# Designing a nanobody against a serine-tRNA synthetase domain-containing protein

The target is the serine-tRNA synthetase type1 N-terminal domain-containing protein from Nitrospirota.

Target sequence: MWKRIKNNFDSGIGRIKWFSSILSERMKIEFSVIKLVSDRDKKEKERAEKLRLIGERVFELKEQQDKNVLKDKVIAGSISEIEKLNAEIEDINKKVSEVSKVEG

Starting nanobody, numbered sequentially along its chain: QVQLVESGGGLVQAGGSLRLSCAASGSISSVNIMGWYRQAPGKQRELVAAILRGGTGGYADSVKGRFTISRDNAKNTVYLQMNSLKPGDTAVYYCNLIQAGGGDVEYYWGQGTQVTVSS

Modelled complex:
């Protein structure tokens, strides 16, 4: 029973609200950092997948020696998505820095 | 994956003391919160105390001044020193770890250790 309840425990939001009704402001800040770091890790994983796709596509195109690989639609699209992910990751890094300064 | 192993529970008379320990092993993030919850028979699980890696702790009102949470980051171990124990502190005590994971917030629980306070 306990293991199933633990494994099926619902809503991190429910835990956060109950937890935060008892916790100091500094602990709420640390939980916010945990959430931001988790989101950044997800976006870094997505970026790595896009880089993998670019490498795979370049390998497929190796026999087309007069082709500009940067103009290939798969590669160009993946580069565009990586640029978007980089901006999102930078924004998260700024938020983590701002939240950490409140600890000061 | 993280495993949590509690120890230190037992039977103690009212006014006595116990020290609980919880060792975490596996892939521990540098950004985490460790803590203790308890559940008495027929009652909802409640937070007792939580602690950050930097040592800042928080306590439920019912245990403030009697319980002290601490941690040893080198051993990834959290402790709960329980003094001036009361029969109302009787419960199963569970260790908890919350950490940043690869894309999600991760929650881990121990199996629990029984604390029984007799009058």

All structures and binding effects here are a model's predictions, not measurements.

## Variant 1

Problem: What do the nanobody edits p.Leu52Val in CDR2 and p.Val105Leu in CDR3 do?

Solution: The variant ranks worse than the start, which stays the best design so far. Originally, Leu52 rests against target Arg26, Met27 and Glu30, and Val105 against target Phe31, Ile34 and Lys35. Resizing both leaves no reliable binding pose.

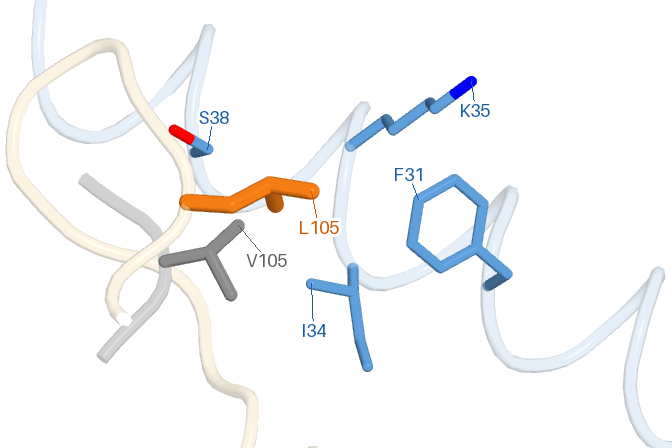
p.Val105Leu near target Phe31, Ile34, Lys35 and Ser38, with the old side chain gray, the new orange and the target blue. Dashes in these pictures mark polar contacts in a single prediction; the text counts only contacts that most of the models share.

## Variant 2

Problem: How does p.Leu52Ile fare with p.Gly101Arg in CDR3?

Solution: The pair is predicted to weaken binding. Isoleucine branches nearer the backbone than leucine, and arginine adds bulk where Gly101 grazes target Ser38 and Asp41. With the pose uncertain, either could be responsible.

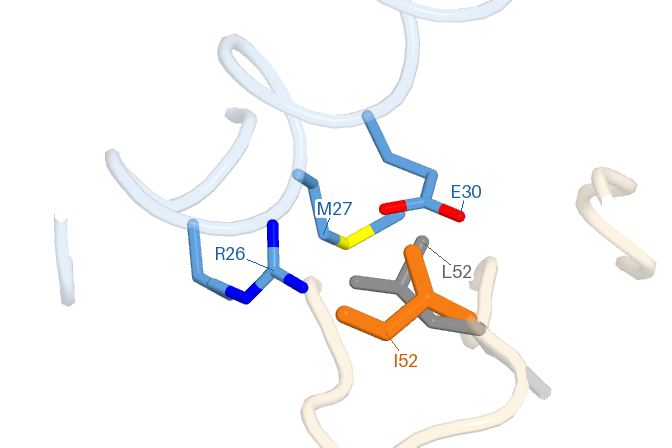
p.Leu52Ile beside target Arg26, Met27 and Glu30.

## Variant 3

Problem: What follows from p.Ile51Pro in CDR2 plus p.Ala100Arg in CDR3?

Solution: This ranks worse, without a dependable pose. Ile51 only brushes target Met27, but proline could distort its strand. Arginine may fit poorly where Ala100 meets hydrophobic target Ile34 and Val37.

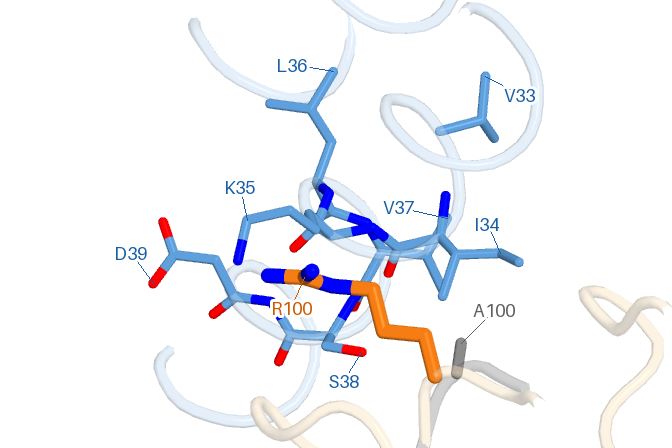
p.Ala100Arg overlaid on the earlier pose, near target Ile34, Val37 and Ser38.

## Variant 4

Problem: What does p.Gly101Ser do alone?

Solution: It is predicted to weaken binding. The model cannot place the nanobody confidently, and Gly101's marginal contacts do not explain why.

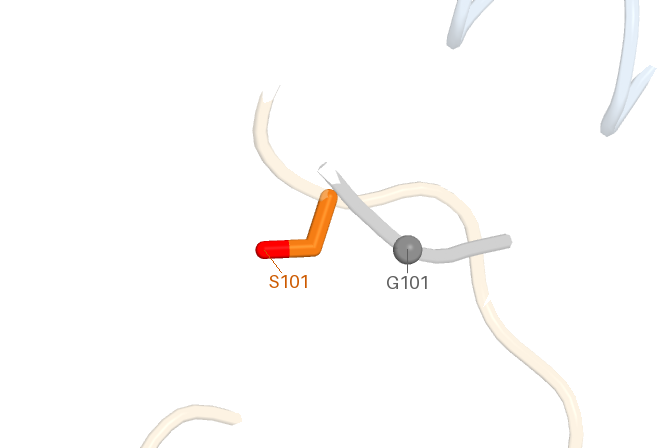
p.Gly101Ser, with no target residue close enough to draw.

## Variant 5

Problem: And if p.Asp104Leu, also in CDR3, accompanies p.Gly101Ser?

Solution: The variant ranks worse than the start, with no settled pose. Asp104 hydrogen-bonds to target Ser38 through its backbone, which leucine could also do. Since the serine edit ranks worse alone, leucine's effect is unclear.

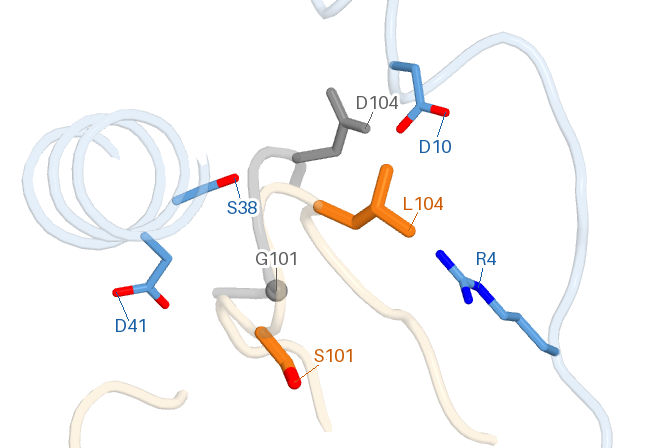
p.Asp104Leu and p.Gly101Ser with target Arg4, Asp10, Ser38 and Asp41.

## Variant 6

Problem: How do p.Ala100Arg and p.Val105Asp combine?

Solution: Predicted binding weakens, and no clear pose emerges. Both edits put charges where nonpolar side chains touch target Ile34, and burying a charge is generally costly.

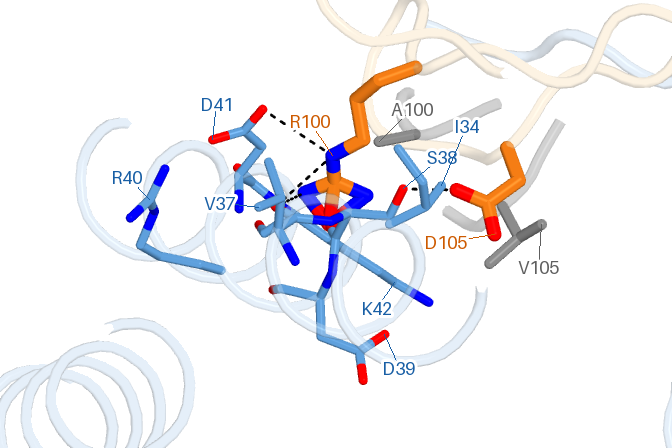
p.Ala100Arg and p.Val105Asp near target Ile34, Val37, Ser38 and Asp41.

## Variant 7

Problem: What about p.Leu52Phe with p.Ala100Thr?

Solution: This ranks worse, so the start remains the best design so far. Both side chains grow at positions already touching the target. Crowding is plausible, but the pose is too uncertain to tell.

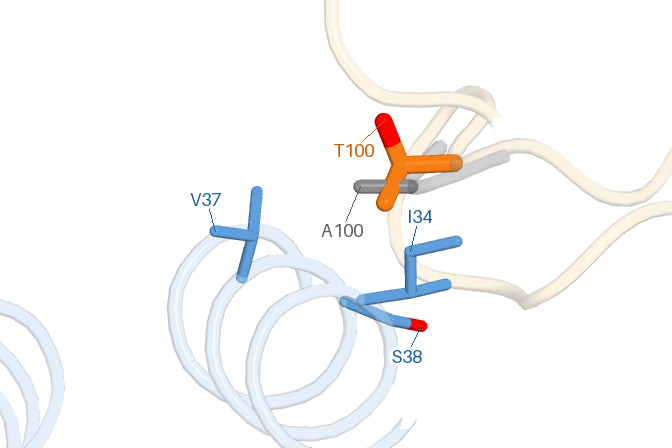
p.Ala100Thr beside target Ile34, Val37 and Ser38.

## Variant 8

Problem: What do p.Gly58Glu in CDR2 and p.Ile98Val in CDR3 bring?

Solution: The variant ranks better and becomes the best design so far. Where Gly58 skims target Leu23 and Met27, glutamate hydrogen-bonds to target Ser24 and lies along Arg26 and Met27. Val98 keeps target Phe31 and adds Ile34.

The pose shifts, and nanobody Arg53 forms a salt bridge with target Glu30, though some hydrophobic contacts lapse. Glutamate's reach and polarity may suit the target loop around Ser24, but neither edit can be credited alone.

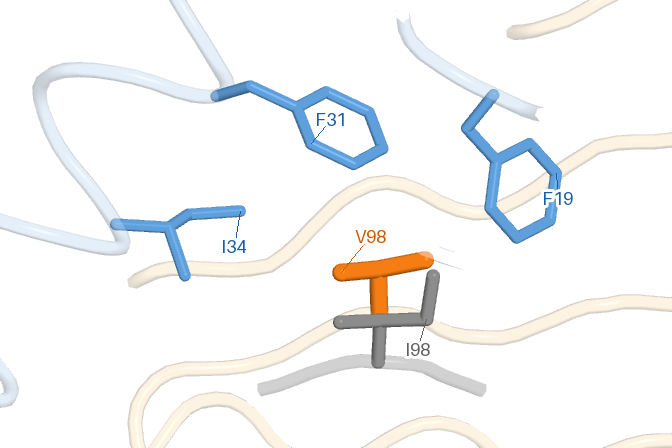
p.Ile98Val among target Phe19, Phe31 and Ile34.

## Variant 9

Problem: How does this design respond to p.Ala100Gly and p.Val105Ser?

Solution: It ranks far worse and loses its defined pose. The edits remove nonpolar surface that covers target Val37 from position 100, and target Ile34 and Lys35 from position 105, probably loosening CDR3's hold.

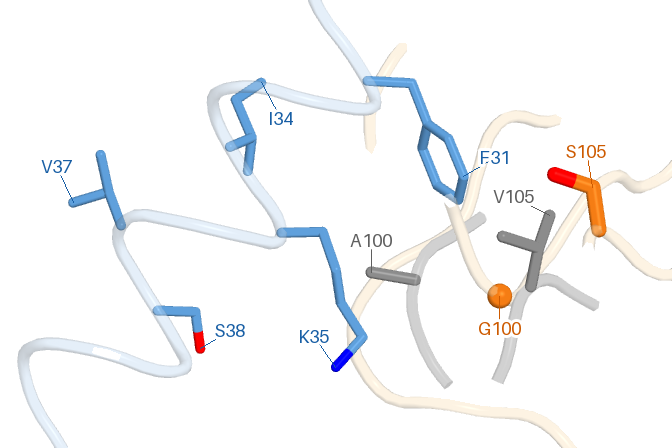
p.Val105Ser and p.Ala100Gly near target Phe31, Ile34, Lys35, Val37 and Ser38.

## Variant 10

Problem: What is the effect of p.Ile33Met in CDR1?

Solution: It is predicted to strengthen binding greatly and is carried forward. Ile33 touches target Glu30, Phe31 and Ile34, whereas methionine reaches Phe19, Leu23 and Met27. Its longer, flexible, unbranched chain probably fits this hydrophobic patch more comfortably.

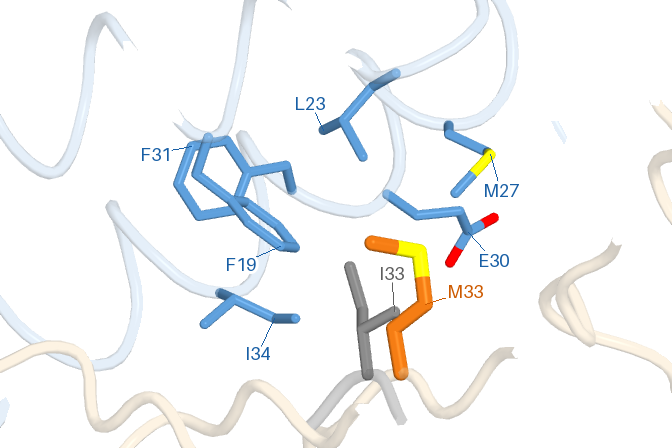
p.Ile33Met with target Phe19, Leu23, Met27, Glu30, Phe31 and Ile34.

## Variant 11

Problem: Where does p.Leu52Ser lead?

Solution: The variant ranks far worse than the best design so far. Leucine spans target Arg26, Met27 and Glu30, but serine retains only Glu30. Even charged residues have nonpolar stems, and serine seems too short and polar to cover them.

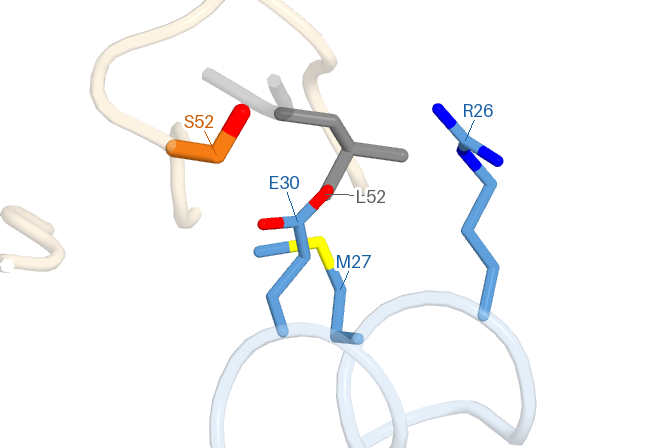
p.Leu52Ser beside target Arg26, Met27 and Glu30.

## Variant 12

Problem: What happens with p.Gly54Asp in CDR2 and p.Tyr107Ile in CDR3?

Solution: Together they are predicted to strengthen binding, and both are kept. Position 54 goes from no stable contact to grazing target Arg26, whose charge complements aspartate. Ile107 keeps target Phe19 but gives up tyrosine's contacts with Arg15 and Phe31.

Nanobody Val105 now meets target Phe31 and makes a backbone hydrogen bond to Arg15. The smaller residue at 107 may let CDR3 settle, though the edits are not separated.

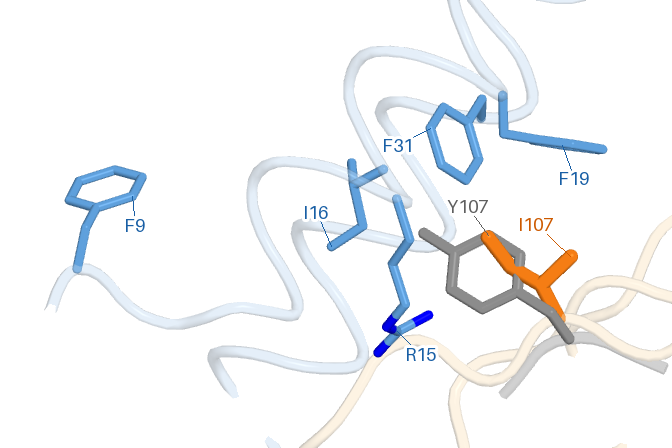
p.Tyr107Ile near target Arg15, Ile16, Phe19 and Phe31.

## Variant 13

Problem: How do the CDR3 edits p.Gly103Ser and p.Ile107Thr fare?

Solution: They rank far worse, with no trustworthy pose. Threonine brings a hydroxyl to the hydrophobic contact with target Phe19, while serine may restrict the loop where Gly103 skirts target Ser38, Asp41 and Lys42.

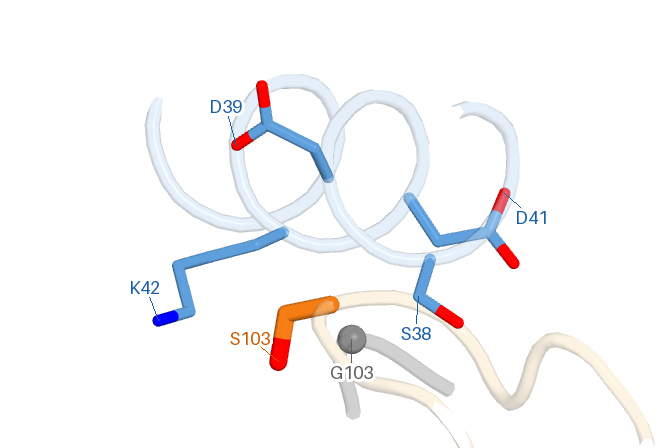
p.Gly103Ser overlaid on the earlier pose, near target Ser38, Asp41 and Lys42.

## Variant 14

Problem: What does p.Gly101Phe change?

Solution: The ranking is about the same, and the edit is not kept. Gly101 brushes target Ser38, while phenylalanine finds no lasting partner. Nanobody Gly103 and Val105 gain backbone hydrogen bonds to target Ser38, but Val105 loses its bond to Arg15, perhaps an even trade.

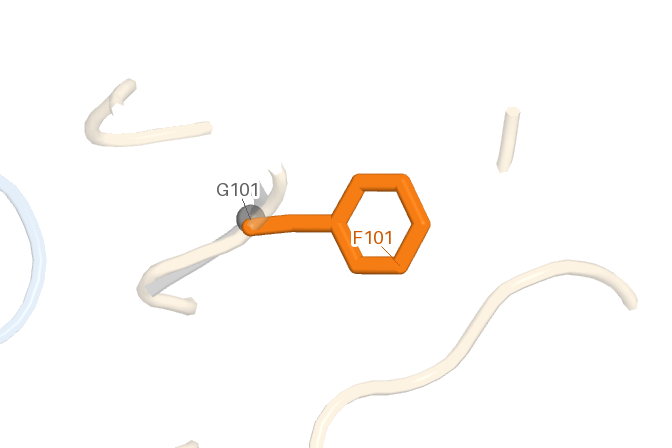
p.Gly101Phe, with no target residue within drawing range.

## Variant 15

Problem: What comes of p.Glu58Met with p.Ile107Arg?

Solution: Predicted binding weakens sharply, and the pose becomes uncertain. Methionine cannot reproduce glutamate's hydrogen bond to target Ser24, and arginine places a charge at the contact with target Phe19. Either might explain it.

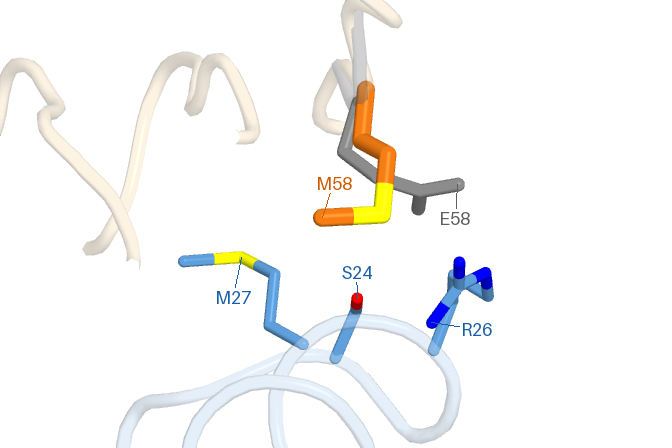
p.Glu58Met overlaid on the earlier pose, beside target Ser24, Arg26 and Met27.

## Variant 16

Problem: How does p.Leu52Phe perform alone?

Solution: It ranks worse. The ring keeps leucine's contacts with target Arg26 and Glu30 and adds Met27. However, nanobody Glu58 stops packing against Arg26 and Met27, and Gly102 loses its backbone hydrogen bond to target Lys45. The added bulk seems to displace useful contacts.

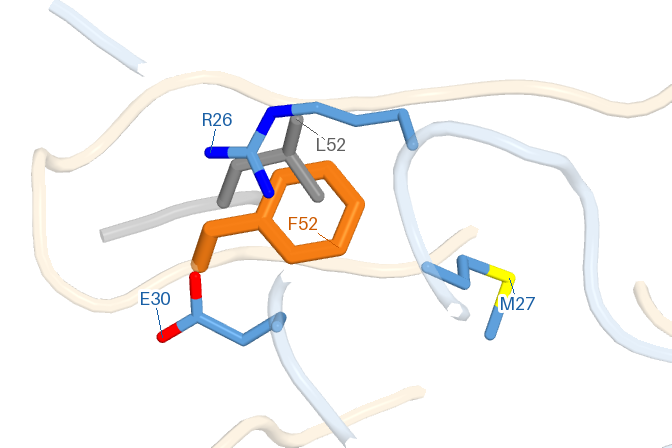
p.Leu52Phe against target Arg26, Met27 and Glu30.

## Variant 17

Problem: What do the CDR2 edits p.Ala50Met and p.Glu58Thr do?

Solution: The variant ranks far worse. The pose moves, and position 50 trades target Met27 for Phe19. Thr58 keeps target Met27 but loses Arg26 and the Ser24 hydrogen bond, and nanobody Arg53's salt bridge to target Glu30 breaks. Threonine may be too short, or methionine too large.

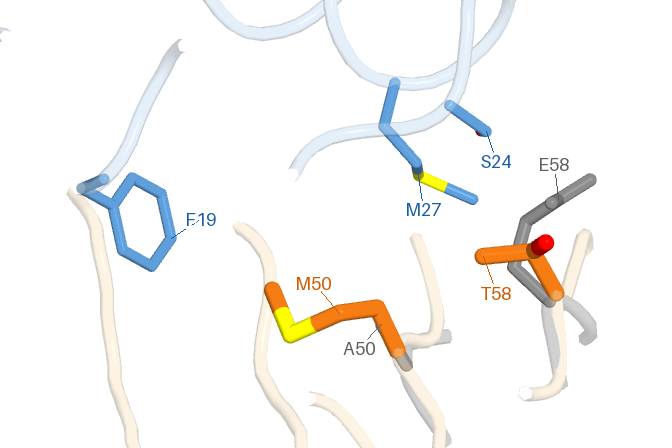
p.Glu58Thr and p.Ala50Met near target Phe19, Ser24 and Met27, with the old binder overlaid on the new pose.

## Variant 18

Problem: What results from p.Asn32Phe in CDR1?

Solution: It is predicted to weaken binding substantially. Asn32 hardly reaches target Ile34, whereas phenylalanine presses against Glu30, Phe31 and Ile34. Meanwhile nanobody Val31 loses target Ile34 and Val37, and Met33 loses target Met27. The ring apparently gains contact at its neighbors' expense.

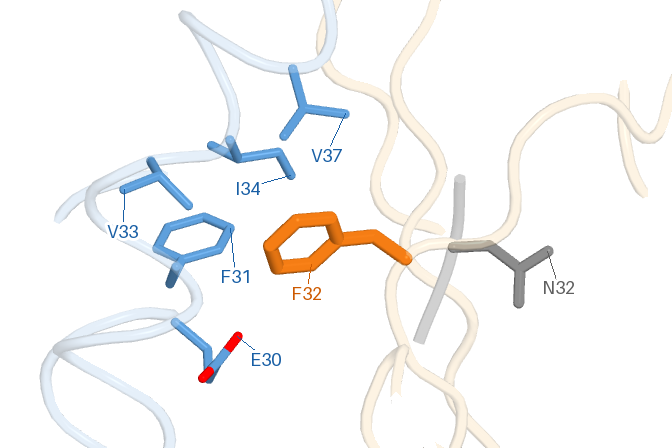
p.Asn32Phe near target Glu30, Phe31 and Ile34, with the old binder overlaid on the new pose.

## Variant 19

Problem: How does p.Asn32Ser work with p.Glu58Tyr?

Solution: The pair ranks worse. Ser32, like asparagine, only skims target Ile34. Tyr58 keeps target Arg26 but loses Met27 and the Ser24 hydrogen bond, and CDR3 backbone bonds to target Arg15 and Lys45 disappear. Tyrosine is the likelier cause, though it is not tested alone.

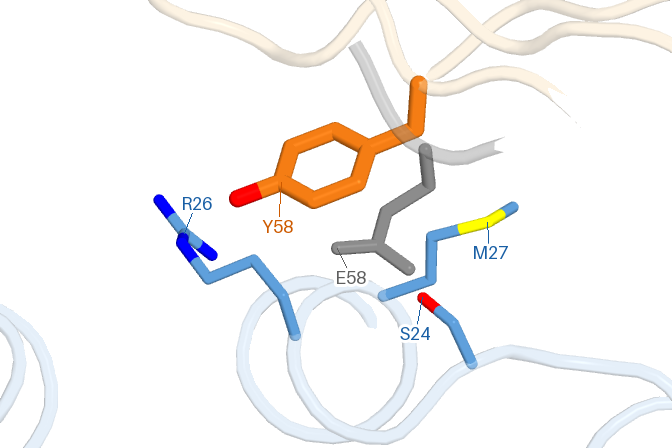
p.Glu58Tyr beside target Ser24, Arg26 and Met27.

## What this target wants

The best design overall is variant 12, carrying p.Ile33Met, p.Gly54Asp, p.Gly58Glu, p.Ile98Val and p.Tyr107Ile. It ranks far better than the start, with a moderately confident predicted interface.

Final sequence: QVQLVESGGGLVQAGGSLRLSCAASGSISSVNMMGWYRQAPGKQRELVAAILRDGTGEYADSVKGRFTISRDNAKNTVYLQMNSLKPGDTAVYYCNLVQAGGGDVEIYWGQGTQVTVSS

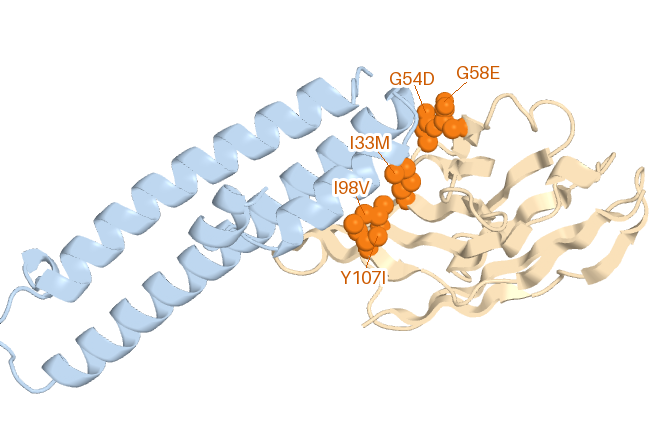
The final complex, target pale blue and nanobody pale orange, with side chains changed from the start as orange spheres.

The predictions favor nonpolar side chains of moderate size against the target's helices. The clearest cases are nanobody Met33, against target Met27 and Glu30, and Leu52, against target Arg26 and Glu30. Nanobody Val31, Val98, Ala100, Val105, Ile107 and framework Trp109 together cover the hydrophobic face that includes target Phe19, Phe31, Ile34 and Val37.

Around this core, they favor matched polar partners: nanobody Glu58 with target Ser24, Arg53 with target Glu30, Asp104 with target Arg15, and CDR3 backbone bonds to target Arg15, Ser38 and Lys45.

They disfavor phenylalanine at nanobody positions 32 and 52, and serine at 52. On the weaker evidence of paired edits, they also disfavor replacing Glu58 or putting polar or charged side chains at 100, 105 and 107. Added bulk that costs neighboring residues their contacts tends to rank worse.